The surface this nanobody covered was made of helices and the loops beside them, a mix of charged and hydrophobic side chains on a putative pterin-4-alpha-carbinolamine dehydratase from Spirochaetaceae. Nothing here was measured: every structure was predicted, and each effect on binding was judged from how a model rated the interface.

The target's sequence was: MDKLHMQQCKPCRGDEPALTQDEIELFLEQVPAWKLYQAQEGPRITRGFSFDDFSQALSFTDRVGQLAEQQGHHPRITTEWGKVEVSWWTHKISGLHTNDFIMASRTDKLYDEFSGAAS

The nanobody started as: QVQLVESGGGLVQAGGSLRLSCAASGRTSSIYFMGWFRQAPGKERDIVAAIFLDIDFTYYADSVKGRFTISRDNAKNTVYLQMNSLKPEDTAVYYCNARYSGPGGRTEEESWGQGTQVTVSS

Predicted complex (target, then binder):
């Protein structure tokens, strides 16, 4: 088992430790298009996705939202004409959890499937 | 506290195989990560393979993918590293590492084994 997108999210208890920096680096190797971003409340991972128009961007946003509901872990999604930015982090620990990387990998897989139909 | 006992190192010819074992004892229920690291003379200690126990996710360094397999036996609190198709560049001291939550859950702690030598001759 070495593919993140095949893993399921598990509920994060508020008393779990956030991932350490070297653990974050291990996971980022699995999702190389995602970037570490330091927000006021702690680190997040983010990726921008490109589309031909707003309609396609909105459709992708909806599918990411459906994925988030299925997995019980929810991102920030910013939708613009031709662009969607998705950010994952875990509020309860003010940082990154393995769920955030599972969802990043699943978001990538979703985009690959979506982009293959839309490109 | 978590204590780690490593075994299985030795001398082997290139192309051969070895299996390393790392047995954990003590406060093992709080372990969330176990991994193998290696250090060759004059080099930094580098990660080889790891497993995140709560999600059963495994990581491999690029240099060992397809040749090495990490696995665990939950009943024995033991992690194994199966090393196949060994190369001279795999020669190093191999260390087991465990990471676990301290009391209260917010403290991250780790333990290291003493290391086991793996030598691969050409």
């Amino acid at each position: 088992m070495d593919k993140l997108h095949m893993q399921q999210c598990k509920p994060c208890r508020g008393d779990e430790p956030a991932l350490t920096q070297d653990e974050i680096e291990l996971f980022l190797e699995q999702v190389p298009a995602w970037k570490l971003y330091q927000a006021q409340e702690g680190p997040r991972i983010t990726r921008g996705f490109s589309f031909d128009d707003f309609s396609q961007a909105l459709s992708f946003t909806d599918r990411v939202g459906q994925l988030a509901e299925q997995q019980g872990h929810h991102p920030r999604i910013t939708t613009e004409w031709g662009k969607v930015e998705v950010s994952w982090w875990t509020h309860k620990i003010s940082g990154l959890h393995t769920n955030d990387f599972i969802m990043a990998s699943r978001t990538d897989k979703l985009y690959d499937e979506f982009s293959g139909a839309a490109s | 506290q978590v204590q780690l006992v490593e075994s299985g190192g030795g001398l082997v010819q290139a192309g051969g195989s070895l299996r390393l074992s790392c047995a954990a004892s003590g406060r093992t229920s709080s372990i969330y990560f176990m991994g193998w690291f290696r250090q060759a003379p004059g080099k930094e200690r580098d990660i080889v393979a790891a497993i995140f126990l709560d999600i059963d996710f495994t990581y491999y360094a690029d240099s060992v993918k397809g040749r090495f397999t990490i696995s665990r036996d939950n009943a024995k609190n033991t992690v194994y590293l199966q090393m196949n198709s060994l190369k001279p560049e795999d020669t190093a001291v191999y260390y087991c590492n465990a990471r676990y939550s301290g009391p209260g859950g917010r403290t991250e702690e780790e333990s290291w084994g003493q290391g086991t030598q793996v030598t691969v001759s050409s």

Residues were numbered straight along each chain, without an antibody scheme. Substitutions were always in the binder, and each variant was built on, and compared with, the best design so far.

We begin with Y32N in CDR1 and Y59H in CDR2, which together made binding less likely, by the model. Y32 had hydrogen-bonded to the target's E23, while Y59 had rested against L26 and hydrogen-bonded to E29. The shorter replacements may have lacked the reach, but with no reliable pose, neither could be singled out.

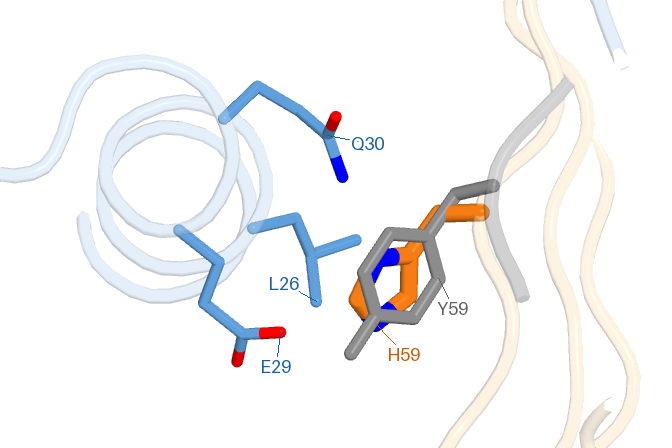
Y59H beside the target's L26, E29 and Q30, with the old side chain in gray, the new in orange and target residues in blue. In every panel, a dashed line is a polar contact in that particular model; only those that persist from model to model count as bonds in the text.

With Y32R, the model found the nanobody more likely to bind. The hydrogen bond to the target's E23 became a salt bridge, and a positive charge plausibly suited this acidic spot. Elsewhere, the binder's R99 gained a hydrogen bond to T20, while its R106 lost one to the backbone of K92. This became the best design so far.

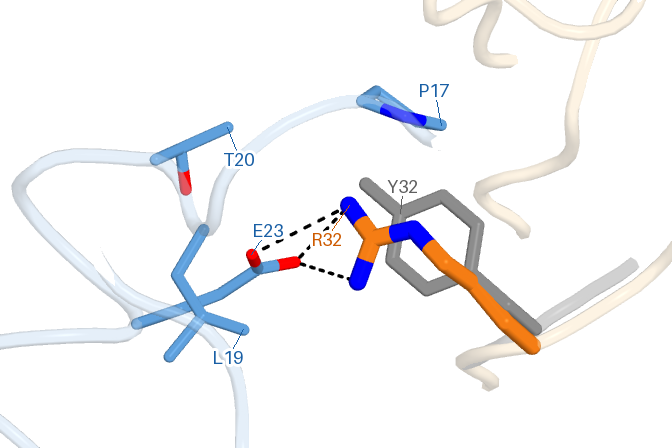
Y32R with the target's P17, L19, T20 and E23.

T107S, in CDR3, left the predicted chance of binding about the same. Neither threonine nor serine made lasting contact with the target, so the lost methyl group probably mattered little. T107 stayed.

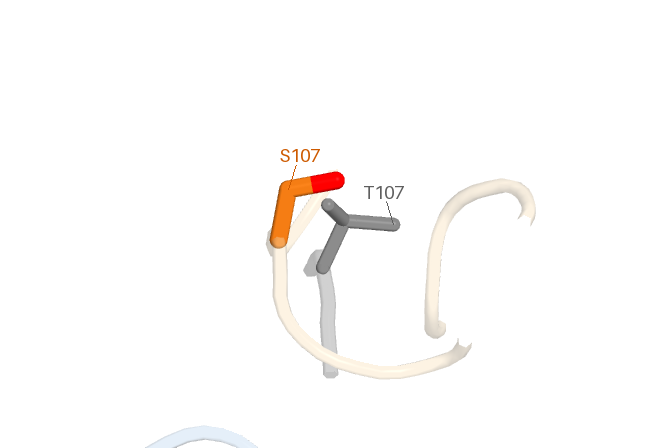
T107S, with no target residue near enough to draw.

Next came R32M, D54Y and F57I, a variant the model rated far less likely to bind. Methionine could not keep the salt bridge to E23, and isoleucine removed the ring that had lain against the target's L4, F27 and Q30. D54 had made a backbone hydrogen bond with K10. No dependable pose emerged, and any of the three could have contributed.

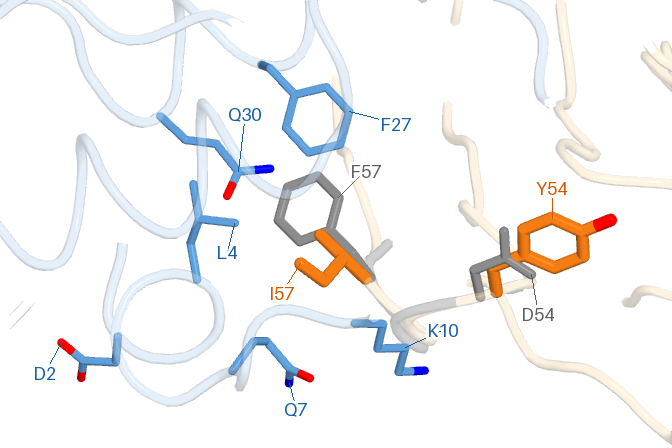
F57I and D54Y among the target's L4, Q7, K10, F27 and Q30.

Combining Y59H, S101H and R106F made predicted binding far less likely. S101 had only grazed the target's P17, and R106 had paired backbone to backbone with D15. The model could not place this variant with confidence. Losing Y59's hold on L26 and E29 was a suspect again, though so was trading a positive charge for a ring beside an acidic loop.

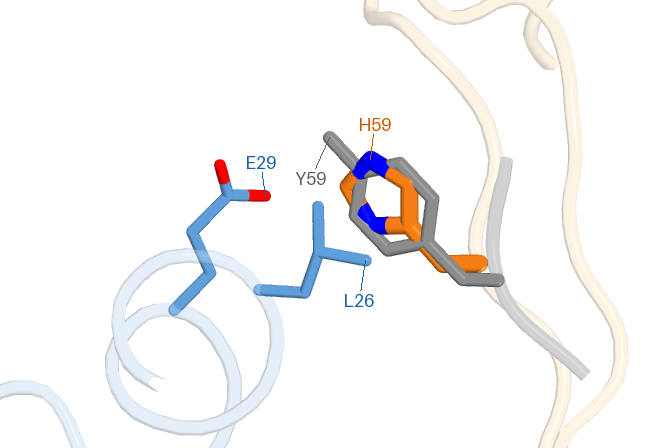
Y59H next to the target's L26 and E29.

R99E, G104R and T107D, all in CDR3, left the nanobody far less likely to bind in the model. R99 had formed salt bridges with the target's D22 and E23, whereas G104 had merely brushed D15 and T107 had no stable partner. A glutamate facing those acids would be expected to repel them, although there was no trustworthy pose to confirm it.

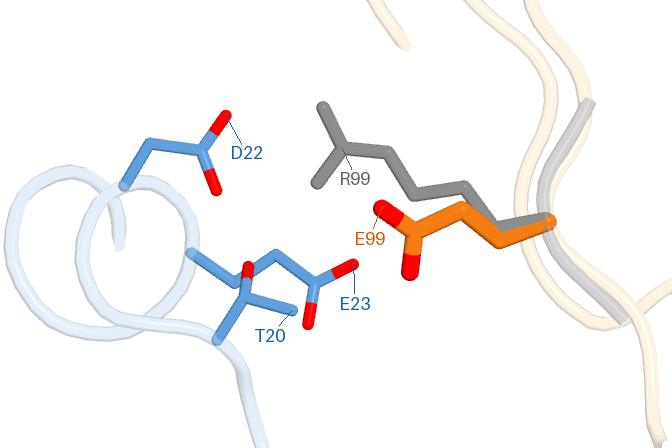
R99E near the target's T20, D22 and E23, with the variant overlaid on the earlier design's pose.

The model judged F52I with Y59A, both in CDR2, far less likely to bind. F52 had sat against the target's E23, L26 and F27, and Y59 against L26 and E29. Removing both rings presumably stripped much of the cover from this helix, and the variant's placement became uncertain.

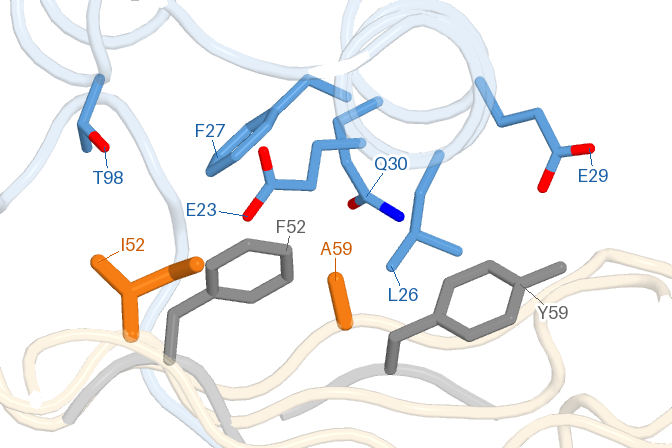
F52I and Y59A facing the target's E23, L26, F27 and E29.

For R99T with G104S, binding was far less likely, by the model. Threonine was too short and lacked the charge to reproduce R99's salt bridges to D22 and E23. Serine might also have restricted the loop where glycine had skimmed D15, and without a convincing pose the two effects stayed entangled.

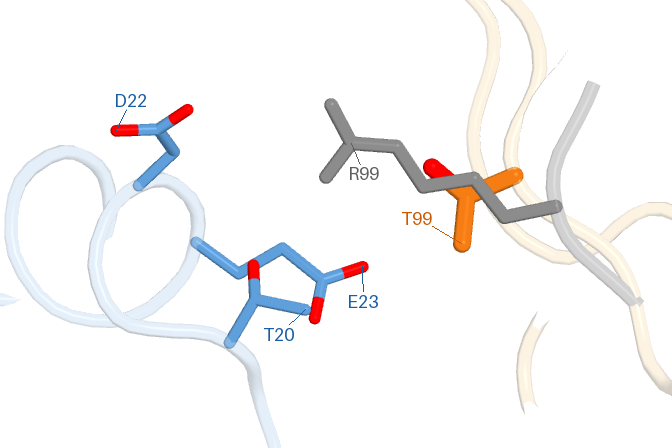
R99T with the target's T20, D22 and E23.

F52W, F57Y and S101A together were predicted to make binding more likely. W52 kept the contacts with the target's E23, L26 and F27, reached T98, and added a hydrogen bond to E23, something an indole can donate and a phenyl ring cannot. Y57 held L4 and F27 and exchanged Q30 for D2 and Q7, while A101 settled against P17.

Nearby, the binder's F33 met E23, D54 hydrogen-bonded to T98, and I55 gained I102 but lost F27; Y59 stopped packing against E29. Larger rings with polar groups seemed to suit this mixed surface, though the credit belonged to the set. All three were carried forward.

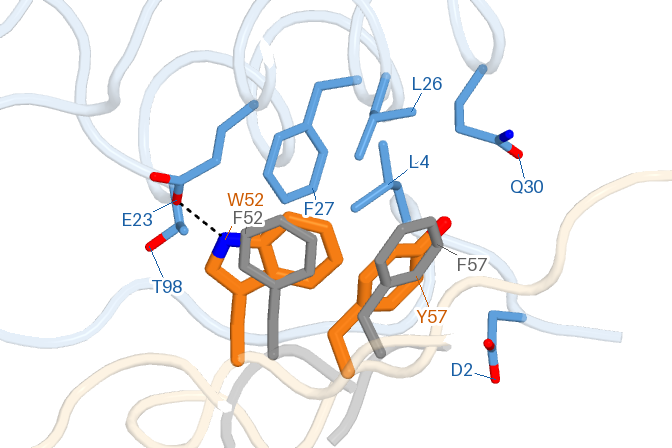
F52W and F57Y against the target's D2, L4, E23, L26, F27 and T98.

E108Y, in CDR3, was less likely to bind, according to the model. E108 had touched the target's P17 and sat close to the like charge of E23, so removing its charge might have been expected to help. But tyrosine leaned on T20 in place of P17, and the binder's R106 lost a hydrogen bond it had regained with K92's backbone. Those losses may have outweighed any relief.

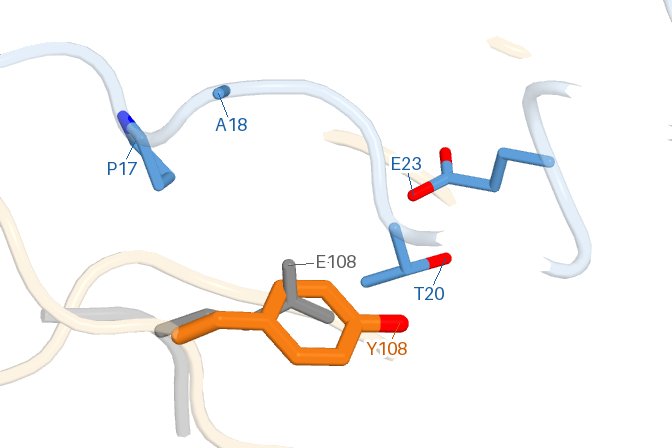
E108Y near the target's P17, A18, T20 and E23.

On its own, W52L made the nanobody far less likely to bind, by the model. Tryptophan had spanned the target's E23, L26, F27 and T98. Leucine, smaller and unable to hydrogen-bond to E23, gave no reliable pose, suggesting that hydrophobicity was not enough and that this site needed a broad ring.

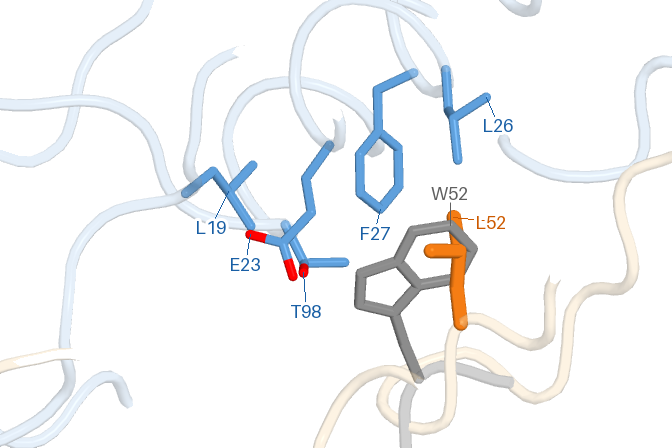
W52L amid the target's L19, E23, L26, F27 and T98.

Pairing W52F with Y57R gave a variant far less likely to bind in the prediction, with no settled placement. Phenylalanine gave up the hydrogen bond to E23, but earlier designs had tolerated it. That cast suspicion, without proof, on arginine, which put a charge where a ring had covered the target's hydrophobic L4 and F27.

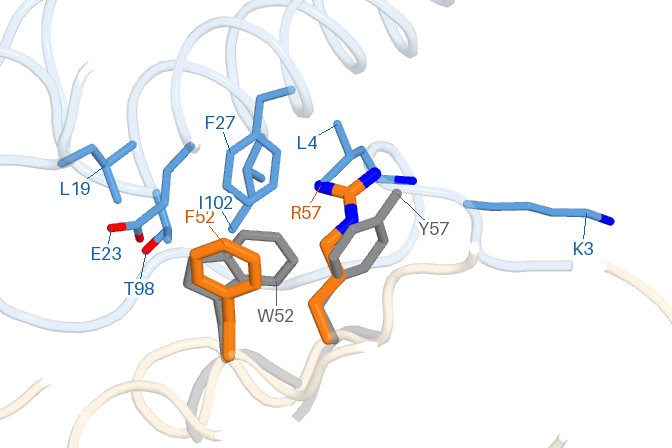
W52F and Y57R near the target's K3, L4, E23, F27 and T98, with the variant superimposed on the earlier design's pose.

Then came R99I, which the model considered far less likely to bind. Isoleucine could offer neither the hydrogen bond to T20 nor the salt bridges to D22 and E23, and the complex could not be modelled confidently. This substitution isolated position 99, supporting the idea that its arginine anchored the binder to the acidic patch.

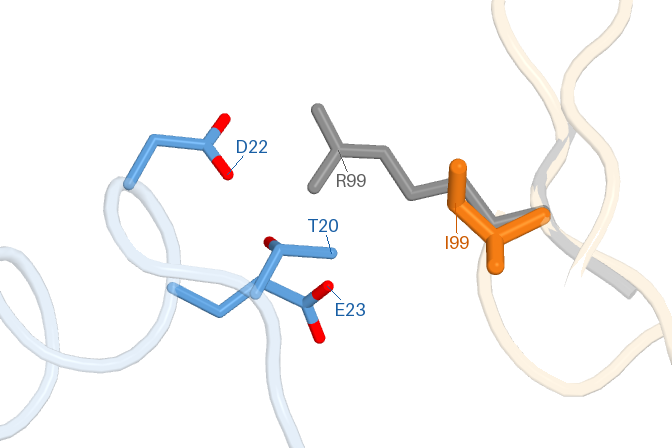
R99I by the target's T20, D22 and E23, with the variant set onto the earlier design's pose.

D54E in CDR2 and G105T in CDR3 made binding more likely, by the model. Position 54 exchanged its hydrogen bond to T98 for packing against the target's K10, despite lying near the like charge of E16. T105 rested on D15, where glycine had only skimmed the loop. The binder's R106 gained contact with E16 and I93, while A101 lost P17. A closer fit along the loop may have explained the gain, and the pair entered the best design so far.

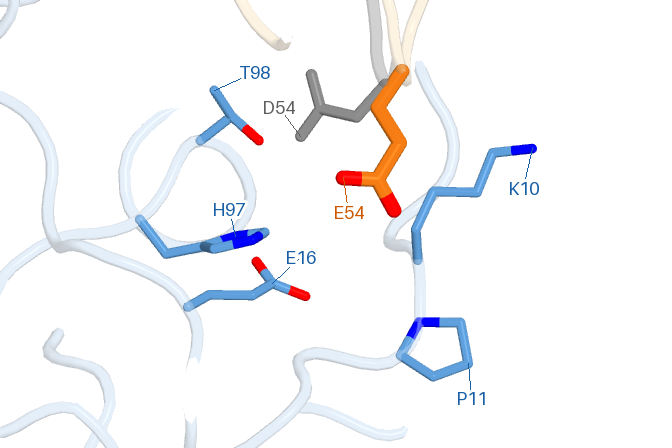
D54E with the target's K10, P11, E16, H97 and T98.

With W52D, R99E and T105K, the model's verdict was far less likely to bind. Acids replaced both the tryptophan and the arginine that had engaged the target's E23, probably turning attraction into repulsion. With no credible pose, whether lysine could have paired with D15, which T105 had touched, remained unknown.

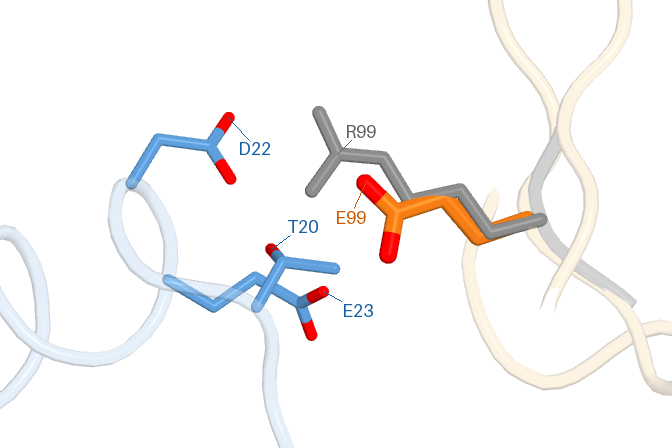
R99E opposite the target's T20, D22 and E23, with the variant placed in the earlier design's pose.

I55S, D56V and T107V were together far less likely to bind, by the model. I55 had nestled against the target's T98 and I102, but serine only brushed Q7 and T98. V56 made a glancing contact with D2, where aspartate had had no regular partner, and V107 lost a faint touch on P17. The missing hydrophobic bulk at 55 was the likeliest cause, though it was not tested alone.

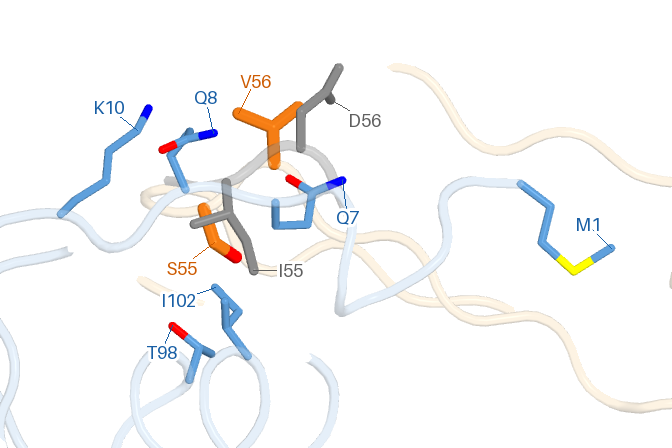
I55S and D56V near the target's Q7, K10, T98 and I102.

E108H came out about as likely to bind, in the model. Histidine kept the target's P17, added T20 and removed the negative charge near E23, while the binder's Y59 lost its hydrogen bond to E29. Gains and losses may have cancelled, and E108 remained.

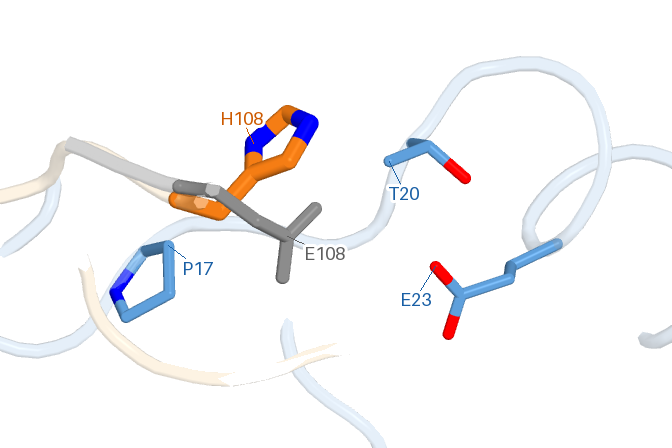
E108H beside the target's P17, T20 and E23.

S29D, in CDR1, made predicted binding neither clearly more nor less likely. Neither side chain engaged the target consistently, which probably explained why the extra charge had so little effect. S29 was retained.

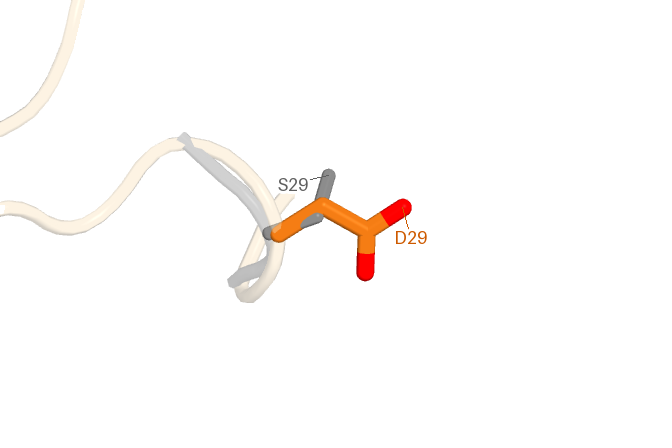
S29D, with no target residue within drawing range.

The best design overall therefore carried Y32R, F52W, D54E, F57Y, S101A and G105T. By the model it was far more likely to bind than the starting nanobody, although confidence in its interface was only moderate.

Its sequence was: QVQLVESGGGLVQAGGSLRLSCAASGRTSSIRFMGWFRQAPGKERDIVAAIWLEIDYTYYADSVKGRFTISRDNAKNTVYLQMNSLKPEDTAVYYCNARYAGPGTRTEEESWGQGTQVTVSS

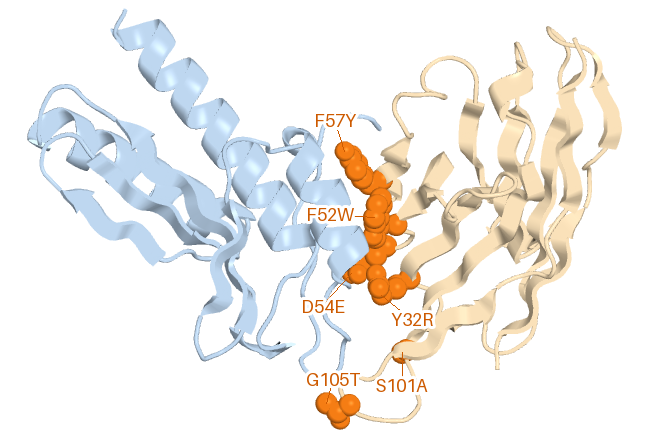
The whole final complex, with the target in pale blue, the binder in pale orange and side chains differing from the start as orange spheres.

So what did this target want from a binder? The predictions favored positive charge facing its D22 and E23, supplied by arginines at binder positions 32 and 99. They favored a broad aromatic at 52, with tryptophan covering the target's L26, F27 and T98 and hydrogen-bonding to E23. Less certainly, because these positions only changed alongside others, they favored tyrosine at 57 over L4 and F27, tyrosine at 59 by L26 and E29, and isoleucine at 55 against T98 and I102. Along the target's loop, the preferred combination put E54 against K10, and T105 and R106 against D15.

Binder positions 29 and 107 tolerated the small changes tried there alone, and 108 accepted histidine but fared worse with tyrosine. What the predictions argued against was losing the arginine at 99, replacing the interface rings with smaller aliphatic or charged side chains, and putting acids at 52 or 99, directly opposite the target's own.